A phenylalanine on a strand of the target, a DUF7147 domain-containing protein from Bacillales, stands out in a site that also takes in neighbouring strands, a helix and loops. The binder is a 120-residue nanobody, numbered sequentially along its chain. All structures and binding effects here are computed, and none has been tested experimentally.

Target sequence: MIQRFIELGQGYGDLFELCELMKTNHNRIHHTFVFVSEKDGNKVASVAVALKPVGESKFMPIYICREGIPYNPEKQSKRFEIFENAVKERDQLLITLEVKHSSIYVDPTLYYQYLIGVLRLYHYIPYLH

Starting binder: DVQLVESGGGLVQAGGSLGLSCAASGTIRRILKYGWYRQAPGKQREMVATSDIFDDTEYADSAKGRFTISRDNAKNTVYLQMNSLKPEDTAVYYCNYIILLRSLKLEEYWGQGTQVTVSS

Structure prediction before any mutation:
Amino acid sequence: MIQRFIELGQGYGDLFELCELMKTNHNRIHHTFVFVSEKDGNKVASVAVALKPVGESKFMPIYICREGIPYNPEKQSKRFEIFENAVKERDQLLITLEVKHSSIYVDPTLYYQYLIGVLRLYHYIPYLH
Amino acid sequence: DVQLVESGGGLVQAGGSLGLSCAASGTIRRILKYGWYRQAPGKQREMVATSDIFDDTEYADSAKGRFTISRDNAKNTVYLQMNSLKPEDTAVYYCNYIILLRSLKLEEYWGQGTQVTVSS
């Protein structure tokens, strides 16, 4: 079992691609996530879709748009609503987690190792044996 | 759609070497994971070597130190270099891909197999 974050980007086009990935792979969605982080007093969201393991190797991709969406639970952005509606249309559970901001880490590889650790700790994705 | 073309199999004496290749073509957006599997007569198919987009590579114990998986992203081609071949390496070898298609569907593809025969 191998889990890997696949980063798409921070723009509207990347968000639309993530939503299209969800649509195209609707029978294979494992979980959907919002990762809320904070930098300089400003909350931002990453949105992610984990697919069920695929193939003989049991490869599990987690597609992510990292930290490109303003996060305000009292009045969510249009970008957040686009993702939230796509999740709702597919009857998926949207899991919201507070996490550290990627700027704390030297490079994205370390940040994604941290996120995988968080998801495994709370049993949202399977452990390695 | 994706098509896989395997090549490089054949007959070789024990202690010899072979290089296998597997070229993928079609509506590929991104190859996420790839590998080689083998099946000897009367046995279950087993993993030989796998790797992924991040170069996290795994070898079966029987292949460690003798076999090397590699890739050429420009050609969408995966290779298996097999050295110090033994008769027990005799099998049909299959390449395997996990591919994100241009349609954004995520699918697994298998090659048709190439025979490797190692004589004593």

That phenylalanine, target F59, initially touches binder L32, K33 and I98. The binder's CDR2 loop faces target R4, while CDR3 runs along the helix. The starting design is the first lead.

## Trial 1

Problem: Binder R29 forms a salt bridge with target E17, and binder S103 grazes target T24. Is R29T/S103Y expected to increase affinity?

Solution: No; a large decrease is expected. No reliable bound arrangement emerges, so the cause could be the lost charge, the added bulk or both.

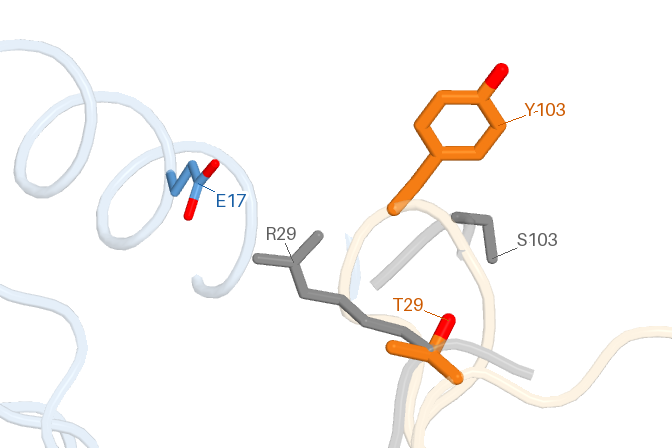
R29T/S103Y is shown with target E17, with old side chains gray, new ones orange and target residues blue. Each close-up shows one of several predicted models, with close polar atoms joined by dashes; the description keeps to bonds found in a majority of the models.

## Trial 2

Problem: Binder L104 rests on target E20 and L21, while binder E108 touches target G55 and hydrogen-bonds to the target's E56 backbone. Does L104M/E108H make a weaker binder?

Solution: Yes, a much weaker one is predicted. The complex is too uncertain to read contacts from, though flexible methionine may fit the helix less well than branched leucine.

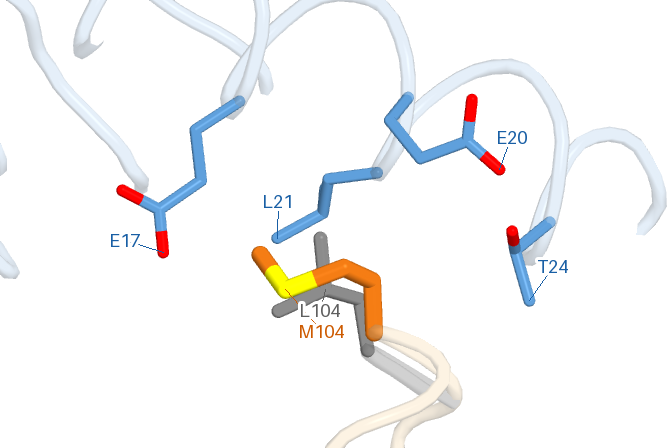
L104M is shown with target E17, E20, L21 and T24.

## Trial 3

Problem: Binder E58 has no stable contact, and binder L106 lies against target L51, V54 and P61. How does E58R/L106E fare against the current lead?

Solution: It is predicted to fare better and becomes the lead. R58 reaches target I2, while E106 forms a salt bridge with target R28 and a hydrogen bond to target Y63. These polar partners may repay the lost hydrophobic packing, though either mutation could supply the gain.

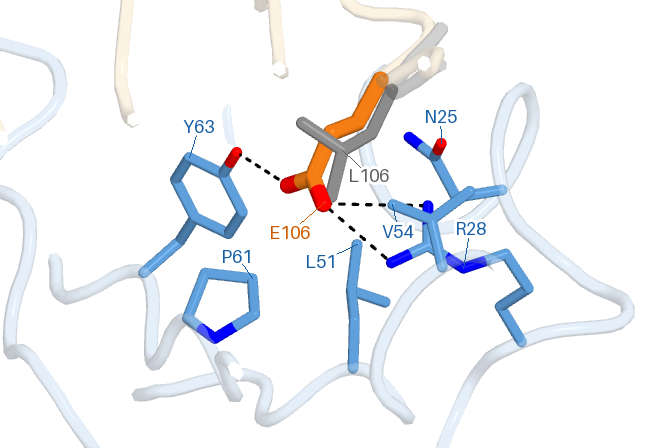
L106E is shown with target N25, R28, L51, V54, P61 and Y63.

## Trial 4

Problem: Binder I53 brushes target I6, and binder F54 leans on target R4. What happens to binding with I53V/F54G?

Solution: Predicted binding improves, and both mutations are kept. V53 now packs against target R4, which G54 hardly reaches. Glycine's flexibility may let CDR2 settle more comfortably against the strand.

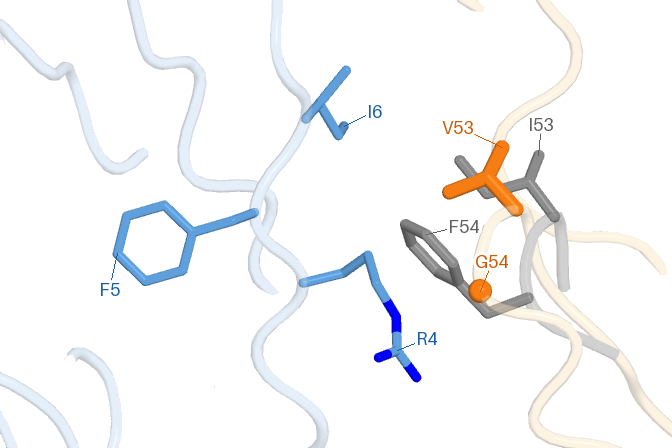
I53V/F54G is shown with target R4, F5 and I6.

## Trial 5

Problem: Binder L32 sits against target I6 and F59, and binder L100 against target L21. What would you expect from L32W/L100D?

Solution: Expect far weaker binding, with no dependable model of the complex. Tryptophan may crowd the strands, and aspartate would put a charge beside a hydrophobic side chain.

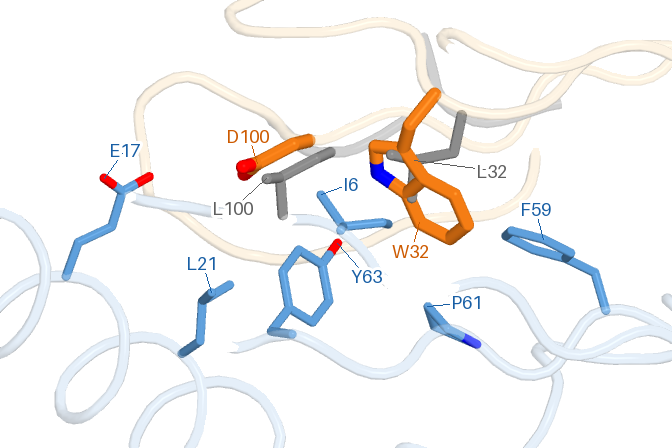
L32W/L100D is shown with target I6, L21, F59 and Y63.

## Trial 6

Problem: Binder L32 contacts target I6 and F59, while binder S103 skims target T24. Is L32W/S103Y expected to increase affinity?

Solution: No; a steep drop is expected, and the binder cannot be placed reliably. Each mutation has now appeared in two losing pairs, but neither is tested alone.

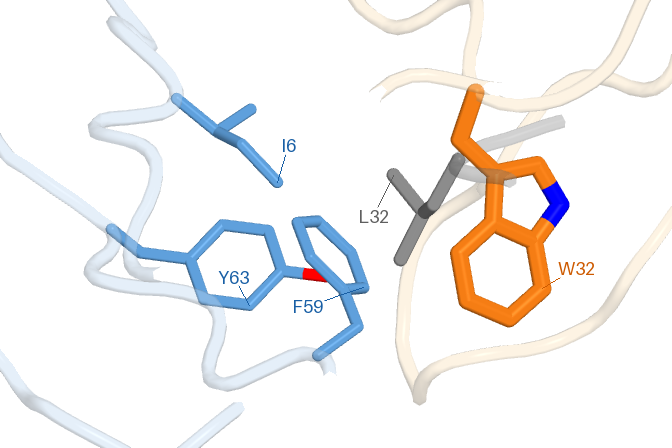
L32W is shown with target I6, F59 and Y63.

## Trial 7

Problem: Binder R29 pairs with target E17, and binder I98 touches target V54 and S57. Does R29N/I98F weaken the binder?

Solution: Yes, the prediction is much weaker. N29 scarcely reaches target E17. F98 meets target V54 and F59, while binder L32 loses target I6. The shorter asparagine and a ring that disturbs nearby packing may both contribute.

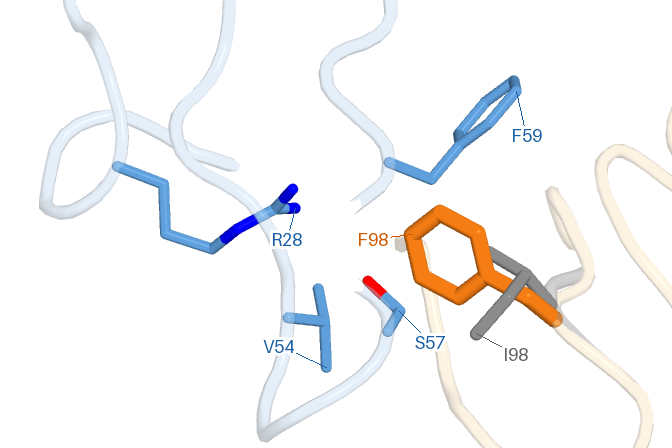
I98F is shown with target R28, V54, S57 and F59.

## Trial 8

Problem: Binder L32 rests on target I6 and F59, and binder L104 on target E17 and E20. How does L32F/L104H compare with the current lead?

Solution: It fares far worse in the prediction. Both positions keep their partners, with F32 adding target Y63 and H104 adding target L21, although binder E108 leaves target V54. These contacts do not explain so large a loss.

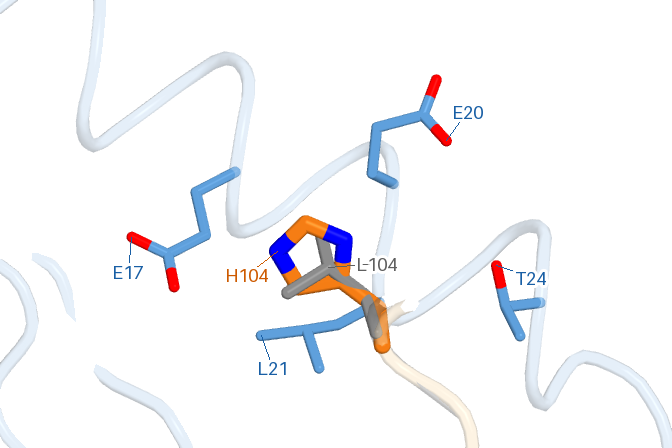
L104H is shown with target E17, E20, L21 and T24.

## Trial 9

Problem: Binder S103 lightly touches target T24, and binder K105 packs against it. What happens if we go with S103N/K105L?

Solution: Computed binding improves, giving a new lead. Both new side chains only graze the helix, and binder E106 gains a backbone hydrogen bond to target R28. A small shift of CDR3 may be responsible, but the contacts offer no clear explanation.

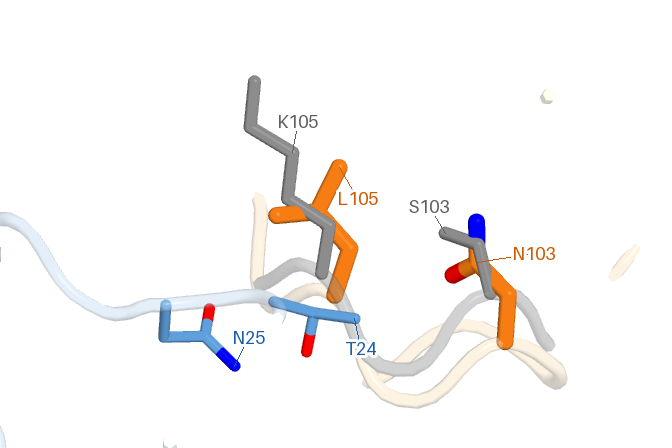
S103N/K105L is shown with target T24 and N25.

## Trial 10

Problem: Binder R29 holds its salt bridge to target E17, and binder L104 spans target E17, E20 and L21. What would you expect from R29A/L104H?

Solution: Expect much weaker binding. A29 has no lasting contact, and H104 keeps the packing partners but loses a backbone hydrogen bond to target T24. Alanine is probably too short, and the more polar histidine may suit this helix poorly.

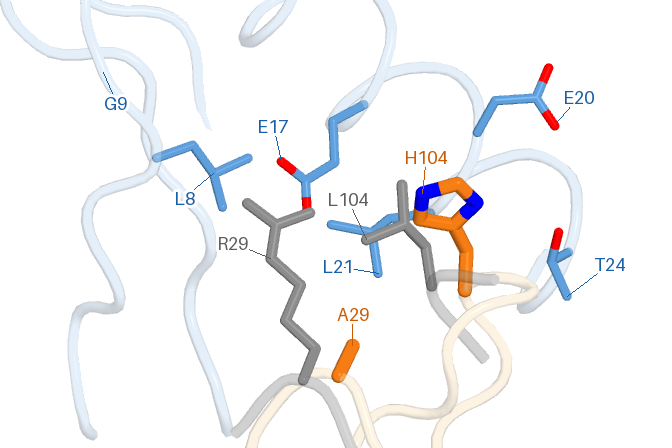
R29A/L104H is shown with target E17, E20, L21 and T24.

## Trial 11

Problem: Binder L105 brushes target T24 and N25, and binder E108 lies against target V54. Is L105F/E108Q expected to increase affinity?

Solution: No; little change is expected, and the current lead stays. Both replacements keep the same contacts, suggesting that binder position 105 has room to spare and that the charge at 108 is dispensable here.

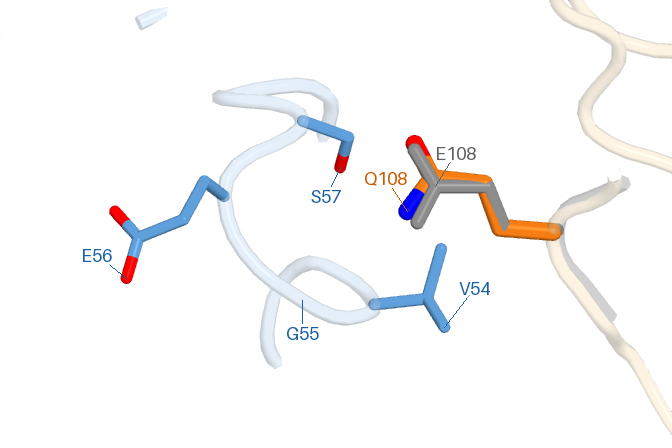
E108Q is shown with target V54, G55, E56 and S57.

## Trial 12

Problem: Binder R29 pairs with target E17, and binder I98 contacts target V54 and F59. Does R29Y/I98V make a weaker binder?

Solution: Not weaker; it is predicted to be stronger and takes the lead. Y29 both hydrogen-bonds to and packs against target E17, apparently standing in for the salt bridge. V98 keeps only target V54. Its smaller size may let the adjacent target loop approach, since binder K33, R45 and E108 gain polar contacts there, at target E56 or S57.

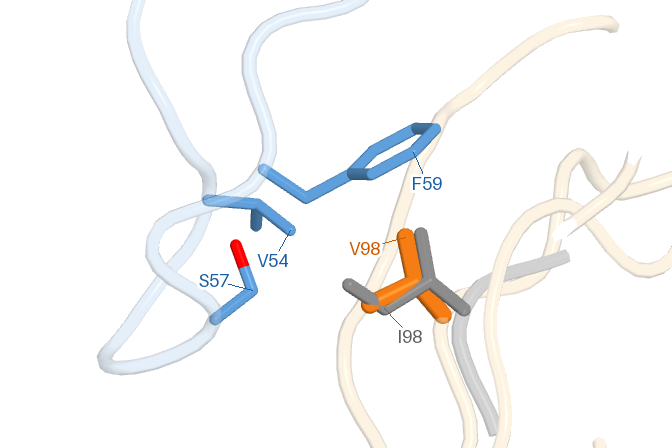
I98V is shown with target V54, S57 and F59.

## Trial 13

Problem: Binder D52 forms a salt bridge with target R4 and touches target F59, while binder L105 meets target T24. How does D52E/L105Y fare against the current lead?

Solution: It is predicted to fare far worse. E52 lies against target I2 and F59 without the salt bridge, and Y105 only skims the helix. Glutamate's extra carbon may strand its charge among hydrophobic groups, though tyrosine could share the blame.

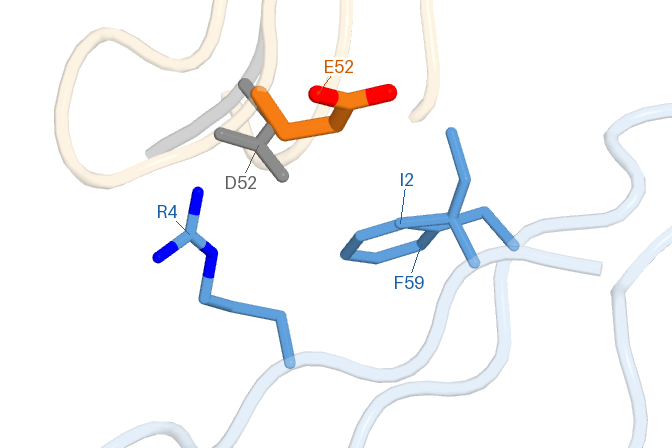
D52E is shown with target I2, R4 and F59.

## Trial 14

Problem: Binder G54 grazes target R4, and binder E106 engages target N25, R28, V54 and Y63. What happens to binding with G54D/E106L?

Solution: Modelled binding gets much weaker, with no trustworthy bound structure. Leucine cannot make glutamate's side-chain bonds to target R28 and Y63, a plausible cost, but replacing glycine may also strain CDR2.

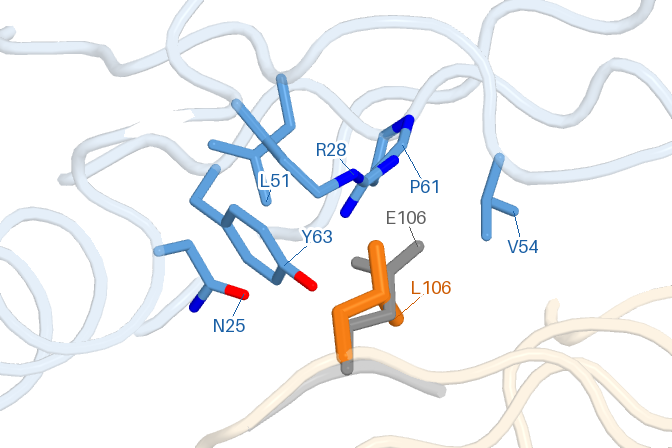
E106L is shown with target N25, R28, L51, V54, P61 and Y63.

## Trial 15

Problem: Binder D52 pairs with target R4 and touches target F59, and binder V53 rests on target R4 and I6. What would you expect from D52L/V53F?

Solution: Expect roughly unchanged binding, so the current lead stays. Both new side chains pack against target R4 and F59, and binder D55 gains a salt bridge to that arginine, perhaps offsetting the one removed.

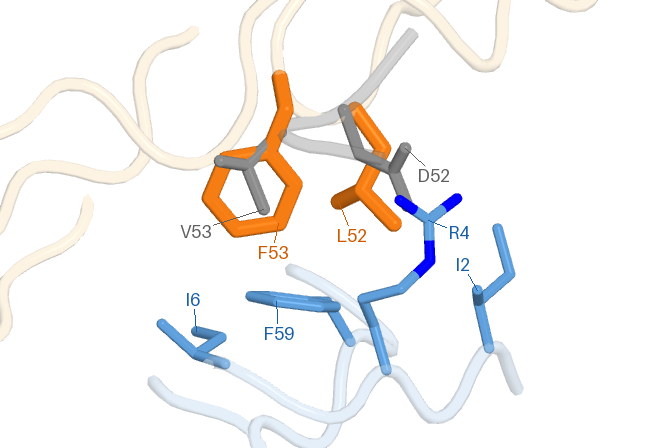
D52L/V53F is shown with target I2, R4, I6 and F59.

## Trial 16

Problem: Binder L32 contacts target I6 and F59, while binder G54 hardly reaches target R4. Is L32T/G54Q expected to increase affinity?

Solution: No; a large decrease is expected. Q54 gains hydrogen bonds to target R4 and the target's F5 backbone, but T32 loses target F59 and binder V53 loses target R4. The lost packing may outweigh the new bonds.

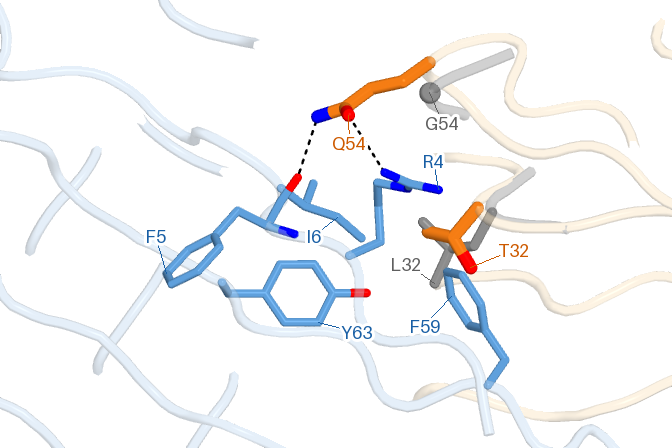
L32T/G54Q is shown with target R4, F5, I6, F59 and Y63.

## What the target favors

The best design comes from trial 12 and carries R29Y/I53V/F54G/E58R/I98V/S103N/K105L/L106E. It is predicted to bind far better than the start, with a confidently modelled interface.

Final binder: DVQLVESGGGLVQAGGSLGLSCAASGTIYRILKYGWYRQAPGKQREMVATSDVGDDTRYADSAKGRFTISRDNAKNTVYLQMNSLKPEDTAVYYCNYVILLRNLLEEEYWGQGTQVTVSS

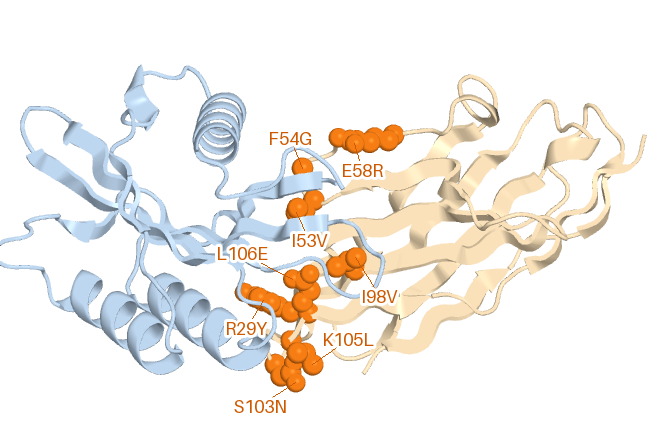
The final complex shows the target in pale blue and the binder in pale orange, with side chains changed from the start as orange spheres.

Because every trial pairs two mutations, preferences at single positions are inferences. The predictions favor leucine at binder 32 against target I6 and F59, and at binder 100 and 104 around target L21. They favor glutamate at binder 106 for target R28 and Y63, and tyrosine or arginine at binder 29, long enough to reach target E17.

In CDR2, they favor an aspartate paired with target R4, a hydrophobic residue at binder 53, glycine at 54, and arginine at 58 beside target I2. Binder 98 appears to suit a compact aliphatic side chain against target V54, while 105 accepts leucine or phenylalanine.

The changes to avoid are those found in pairs with large predicted losses, especially replacing binder L32 or L104, shortening 29, putting a ring at 98 or 103, charging 100, lengthening D52 to glutamate, or returning 106 to leucine.